The target is a BFD-like [2Fe-2S] binding protein from Heliophilum fasciatum, possibly just one domain of it. The site is a pair of helical stretches with their adjoining loops, and the binder is a nanobody.

Target sequence: MAGNRTICATHDVDYLSIRKAMCAGARTTEELIKMAGVCAACDGCKTELDGILASVCGCKKVSLQAVVDAVNNGANTVEKVSEITGAGTGDGCGKCKVLIRNIIELGR

Starting nanobody: EVQLVESGGGQVETGGSLRLSCQASGSISSFSLMAWFRQRPGKEREFVATIIIEYGTTTYGSSVKGRFTISRDNAKSTVYLQMNSLKPEDTAVYYCYAIRNSRASWGQGTQVTVSS

Predicted complex (target, then binder):
Amino acid sequence: MAGNRTICATHDVDYLSIRKAMCAGARTTEELIKMAGVCAACDGCKTELDGILASVCGCKKVSLQAVVDAVNNGANTVEKVSEITGAGTGDGCGKCKVLIRNIIELGR
Amino acid sequence: EVQLVESGGGQVETGGSLRLSCQASGSISSFSLMAWFRQRPGKEREFVATIIIEYGTTTYGSSVKGRFTISRDNAKSTVYLQMNSLKPEDTAVYYCYAIRNSRASWGQGTQVTVSS
């Protein structure tokens, strides 16, 4: 797991808060504004939010789309998703597994 | 619909090498992932290797890690599986797998036979 860092300086919202919002179902910048409180306009947000939303696991560089696709094509457990995508298999990737479980539940 | 065509299977002695190819219809740059699975005699289909197309990230099954390498050539719309240090237990039908536009496709399979 990468170390925690501030993403939105305007509202003092950190990386882990954004990941928690994604674990609760956030998938768009608008949803991150509502659920994590990011401003979407500061340099940190403009630089980082799209990349965070597009990924499941920063340590293994696995796209969210690859995980969503695997889930929608029959990978119905965290173990199956991790096997086929590599998501959740890196050191310190415990929070990635929570996001994977949310993706399995929502199909998105 | 994406069509996937495997080639490169055959018979090889223990310790030998083979390279499998999987050619996709259309560009693979739009795929989310491509993978190899295999089905050993009397066994269920099992995961071998994946490449995440956007990042090039690779993942391997424990029984093949260190011996097999997945790679791609976007210009040829092709994914490869380099299989080194082959063992009789690697004997299987190997299947290409890919997801494009949220839809999975399987190839027809290619037989690999490793003699002792």

Numbering runs sequentially along each chain, without an antibody scheme. At the start, the binder's CDR1 and CDR3 meet the target helix carrying Asp69, CDR2 reaches the loop around the target's Lys61, and framework residues meet the target's Ile84. Every structure and every effect on binding here is computed, not measured.

## Position 55, arginine

Q: Does Y55R impair binding to the target?

A: Yes, predicted binding is severely impaired. The binder's Tyr55, in CDR2, lies against the target's Lys61, Val62 and Ser63. The arginine variant cannot be placed with confidence. Plausibly, a flexible, charged chain is a poor substitute for a broad ring here.

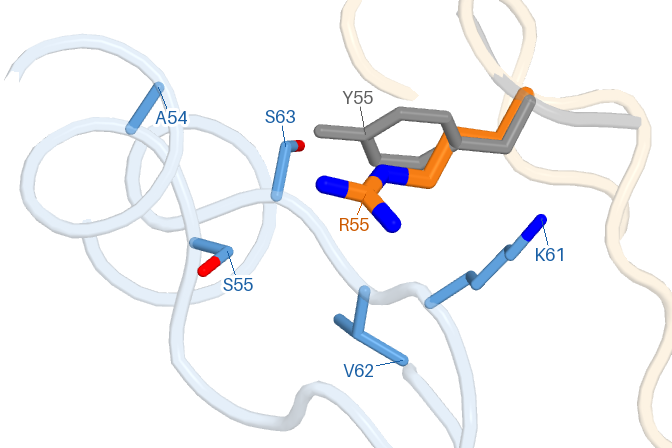
Y55R laid onto the earlier pose near the target's Lys61, Val62 and Ser63, with old side chains gray, new ones orange and target residues blue. In every panel, a dashed line is a polar contact in that particular model; the discussion ignores those that don't recur across predictions.

## Positions 54 and 55

Q: Do E54H and Y55Q together make this a better binder?

A: No, a far worse one, by prediction. In CDR2, Glu54 only grazes the target's Ser63, while Tyr55 covers the loop. No reliable pose emerges. Losing the ring again is a reasonable suspect, but the replacements cannot be judged separately.

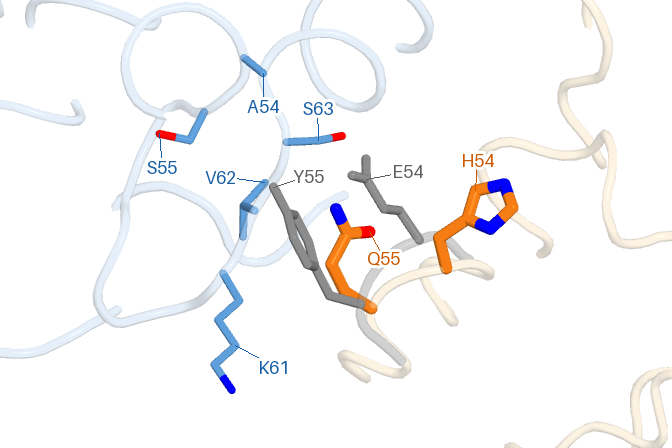
E54H and Y55Q beside the target's Lys61, Val62 and Ser63.

## Position 57

Q: After T57S, does the binder attach better than before?

A: Yes, it is predicted to attach better. Like threonine, this CDR2 serine hydrogen-bonds to the backbone of the target's Lys61, but it also nestles against that residue. The binder's Thr59 gains contact with the target's Thr85. Shedding a methyl group may allow a closer fit. T57S is carried forward.

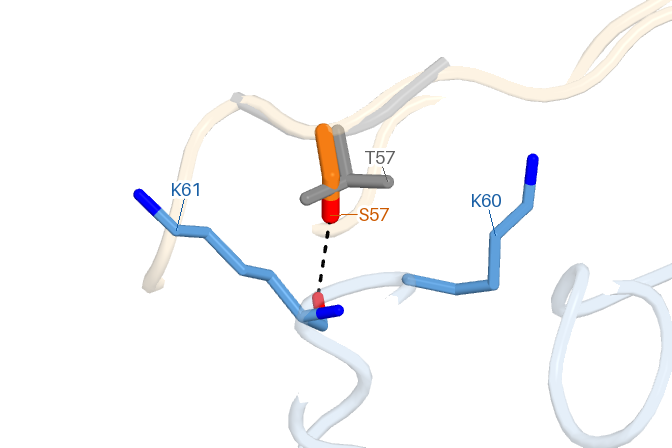
T57S with the target's Lys60 and Lys61.

## Positions 50 and 97

Q: Would you estimate that T50I with Y97E improves, impairs or maintains binding?

A: It likely impairs predicted binding, and heavily. The binder's Thr50, in CDR2, touches the target's Ile84 and hydrogen-bonds to its backbone; Tyr97, in CDR3, brushes the target's Asn73 and Ile84. The variant's placement is uncertain. Either the lost hydroxyl at 50 or a new charge near a hydrophobic residue could be responsible.

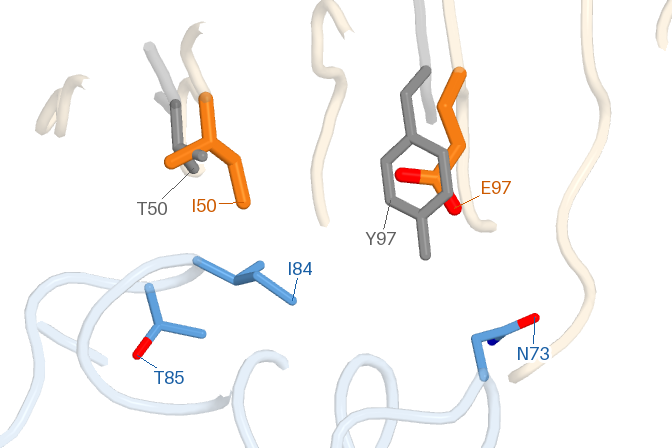
T50I and Y97E with the target's Asn73, Ile84 and Thr85.

## Position 32

Q: Weaker or stronger: the binder with S32R?

A: Weaker, as modelled. Ser32, in CDR1, touches the target's Gln65 and Ala66 and hydrogen-bonds to its Asp69. Arginine keeps the touches and forms a salt bridge with Asp69. Although the binder's Leu33 gains the target's Ile84, its Phe47, Ile52 and Tyr55 lose Ile84, Ala66 and Val62 respectively. The larger side chain may shift the binder at a cost the salt bridge cannot repay.

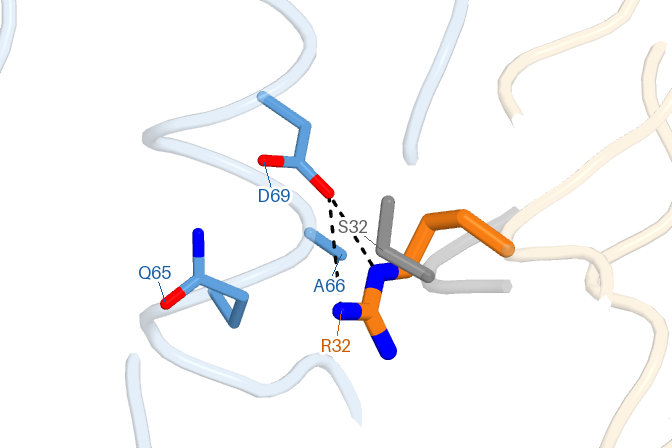
S32R with the target's Gln65, Ala66 and Asp69.

## Position 99

Q: Should the I99L variant bind worse than the best design so far?

A: No, it is expected to bind better. In CDR3, isoleucine touches the target's Asp69, whereas leucine also reaches Ala70 and Asn73. The binder's Ser102 gains hydrogen bonds with the target's Asp69 and Asn72, though its Ile52, Thr59 and Ala104 lose some contact. Branching farther from the backbone seems to suit this helix face. I99L is kept.

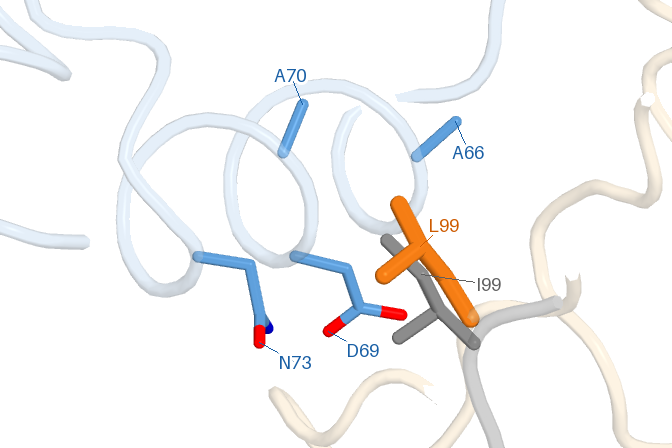
I99L with the target's Asp69, Ala70 and Asn73.

## Position 104

Q: Does A104I impair binding?

A: Yes, the computed loss is large. Ala104, in CDR3, hydrogen-bonds through its backbone to the target's Asn73. With isoleucine there is no trustworthy pose. A bulky, branched side chain may prevent the close approach that this bond requires.

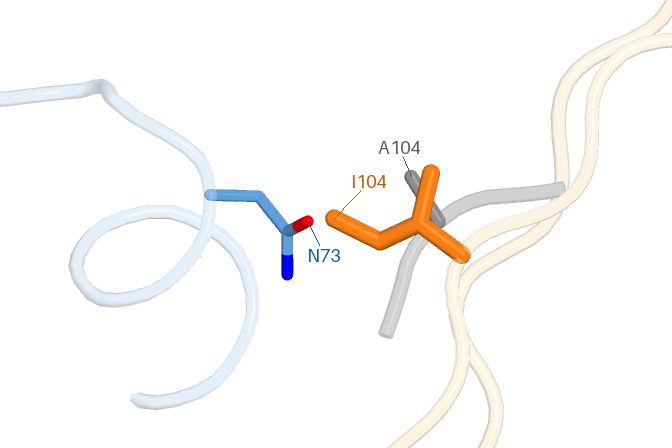
A104I laid onto the earlier pose, beside the target's Asn73.

## Positions 32 and 57

Q: Do S32T and S57V together make a better binder?

A: No, a worse one in the prediction. The binder's Thr32 keeps the target's Ala66 but loses Gln65 and the hydrogen bond to Asp69. Its Val57 touches the target's Lys60 and Lys61 but lacks the hydroxyl with which serine bonds to their backbones.

Elsewhere in the binder, Thr58 gains a hydrogen bond and Leu33 gains contacts, while Phe47, Ile52 and Tyr55 lose some. The lost serine bonds probably matter, but the blame cannot be divided.

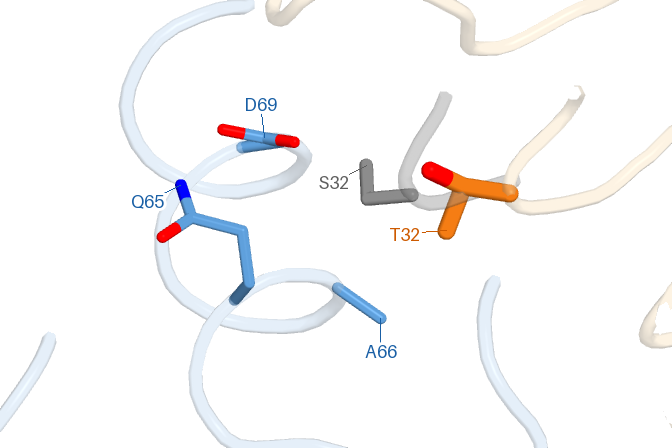
S32T with the target's Gln65, Ala66 and Asp69.

## Positions 50 and 59

Q: After T50S and T59N, does the binder attach better?

A: Yes, the modelled attachment improves. In CDR2, Ser50 gives up threonine's packing against the target's Ile84 but retains the hydrogen bond to its backbone. Asn59 still touches the target's Gly86 and adds a hydrogen bond to the backbone of Glu83.

The binder's Leu33 now meets the target's Ile84 and Thr85, and its Ala104 settles against Asn73. The added bond may help, though neither replacement can claim the credit alone. Both are carried forward.

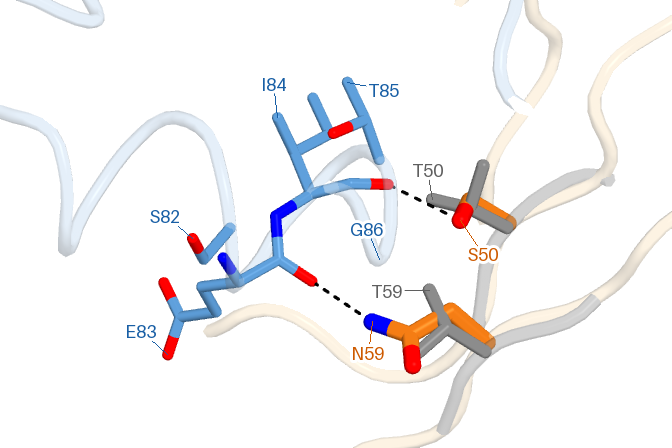
T50S and T59N with the target's Glu83, Ile84, Thr85 and Gly86.

## Position 33, glutamine

Q: Is L33Q likely to improve, impair or maintain binding?

A: It likely impairs it, with a steep predicted drop. Leu33, in CDR1, rests on the target's Ile84 and Thr85, and the glutamine variant has no dependable pose. A polar amide presumably suits this hydrophobic contact poorly.

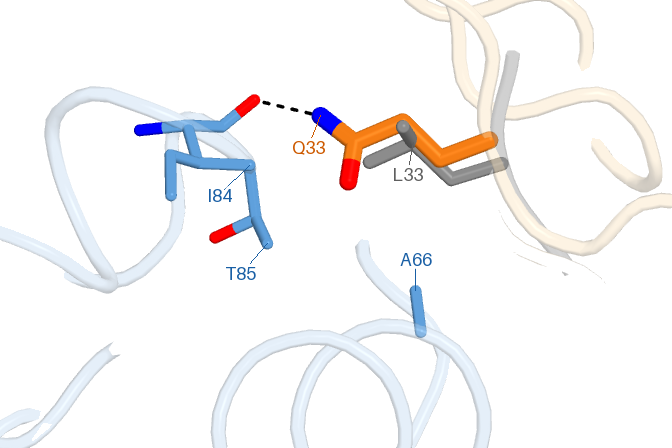
L33Q with the target's Ala66, Ile84 and Thr85.

## Position 50

Q: Weaker or stronger: the binder with S50I?

A: Much weaker, by computation. Isoleucine cannot reproduce the hydrogen bond from the binder's Ser50 to the backbone of the target's Ile84, and the pose becomes uncertain. This position appears to need a small side chain with a hydroxyl. Isoleucine here could also have been enough to sink the earlier pairing with Y97E.

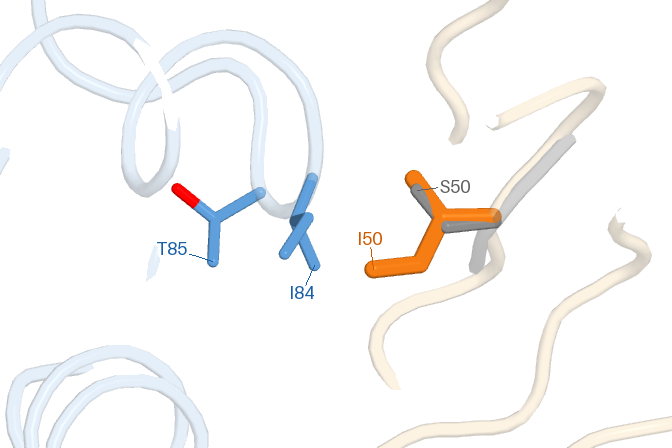
S50I with the target's Ile84 and Thr85.

## Position 52

Q: Should the I52L variant bind worse than the best design so far?

A: Yes, it is predicted to be far worse. Both side chains at this CDR2 position touch the target's Val62 and Thr85, so their own contacts do not explain the drop. However, the binder's Ser32, Leu33 and Tyr55 lose the target's Gln65, Thr85 and Val62 respectively. Isoleucine's shape may help seat its neighbours.

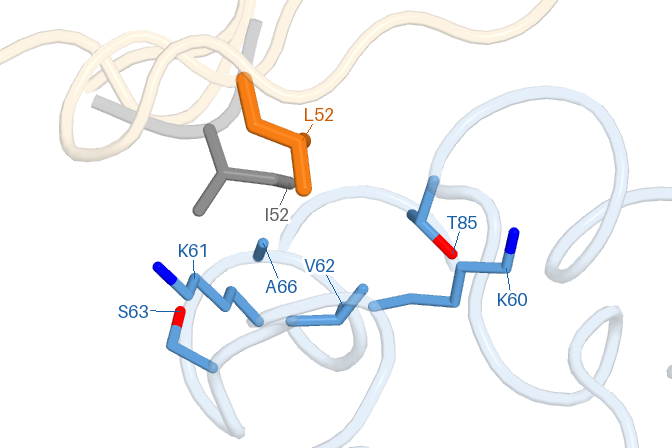
I52L with the target's Val62, Ala66 and Thr85.

## Position 33, serine

Q: Does L33S impair binding?

A: Yes, predicted binding suffers greatly. Serine is probably too short and polar to replace the binder's Leu33 against the target's Ile84 and Thr85, and no convincing pose results. With glutamine also faring badly, hydrophobic bulk seems to be what counts.

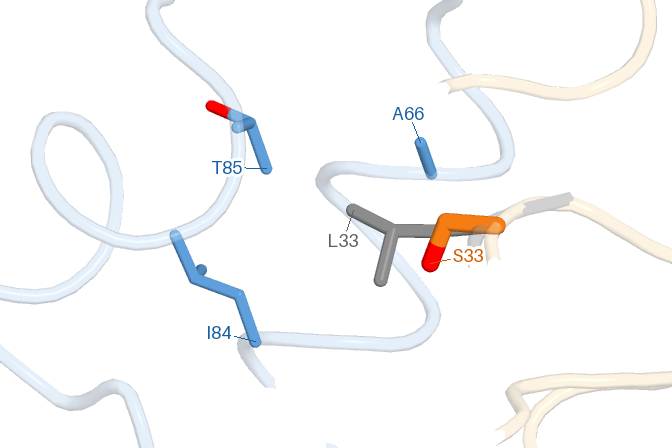
L33S laid onto the earlier pose, with the target's Ala66, Ile84 and Thr85.

## Position 97

Q: Does Y97H make this a better binder?

A: No, the prediction is essentially no different. The binder's Tyr97 leans on the target's Ile84, which histidine hardly reaches. That contact apparently contributes little. The best design so far keeps tyrosine.

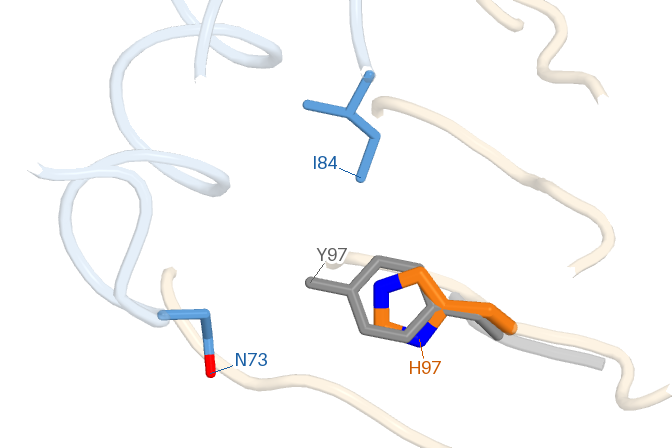
Y97H with the target's Asn73 and Ile84.

## Position 55, threonine

Q: After Y55T, does the binder attach better?

A: No, it is expected to attach less well. Threonine touches the target's Lys61 and hydrogen-bonds to its backbone, but gives up tyrosine's contacts with Val62 and Ser63. The binder's Ser57 also loses its own bond to Lys61. Every variant at this position points to the value of the ring's broad coverage.

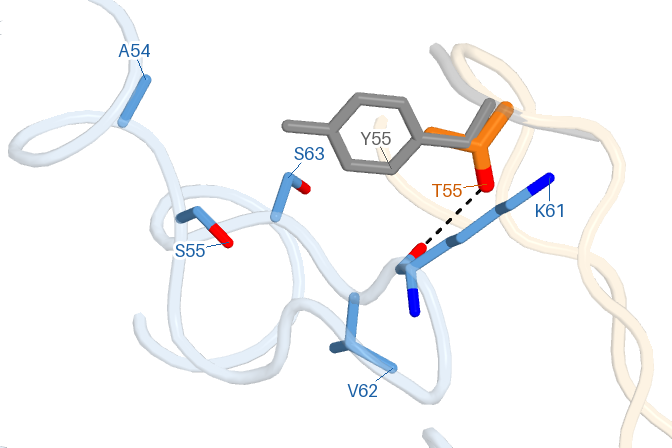
Y55T with the target's Lys61, Val62 and Ser63.

## Positions 99 and 102

Q: Would L99G with S102D improve, impair or maintain binding?

A: It likely impairs computed binding. In CDR3, glycine abandons leucine's packing against the target's Asp69, Ala70 and Asn73, only skimming Asp69. Aspartate loses the hydrogen bonds that Ser102 makes with the target's Asp69, Asn72 and Asn73.

The binder's Asn101 picks up backbone bonds to Asp69 and Asn73, apparently too little compensation. Lost packing and a negative charge near Asp69 are both possible causes.

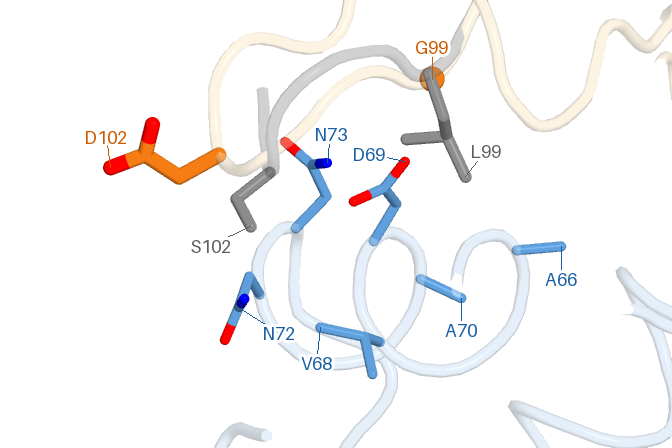
L99G and S102D with the target's Asp69, Ala70, Asn72 and Asn73.

## What this target wants

The best design overall carries T50S, T57S, T59N and I99L. Its modelled interface is confident, and it is predicted to bind far better than the starting nanobody.

Final sequence: EVQLVESGGGQVETGGSLRLSCQASGSISSFSLMAWFRQRPGKEREFVASIIIEYGSTNYGSSVKGRFTISRDNAKSTVYLQMNSLKPEDTAVYYCYALRNSRASWGQGTQVTVSS

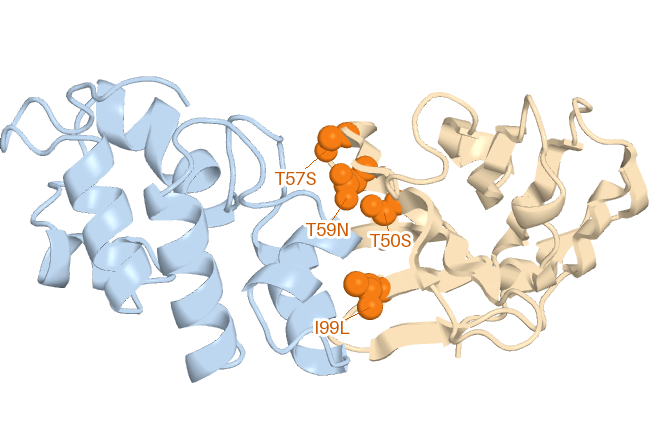
The whole final complex, with the target pale blue, the binder pale orange and side chains that differ from the start as orange spheres.

The predictions favor hydrophobic cover for the target's Ile84 and Thr85, with leucine at binder position 33 and isoleucine at 52, alongside the untested Phe37 and Phe47. They also favor tyrosine at 55 across the target's Lys61 to Ser63, and leucine at 99 against the Asp69 helix.

Around this packing, they favor compact polar binder residues that hydrogen-bond to the target: Ser50, Ser57 and Asn59 to its backbone, and Ser32 and Ser102 to the Asp69 helix. The support for Asn59 and Ser102 comes only from paired replacements. Alanine suits position 104, while 97 tolerates histidine.

They disfavor polar residues at binder position 33, isoleucine at 50 or 104, leucine at 52 and loss of the ring at 55. They also disfavor arginine at 32, even though it forms a salt bridge.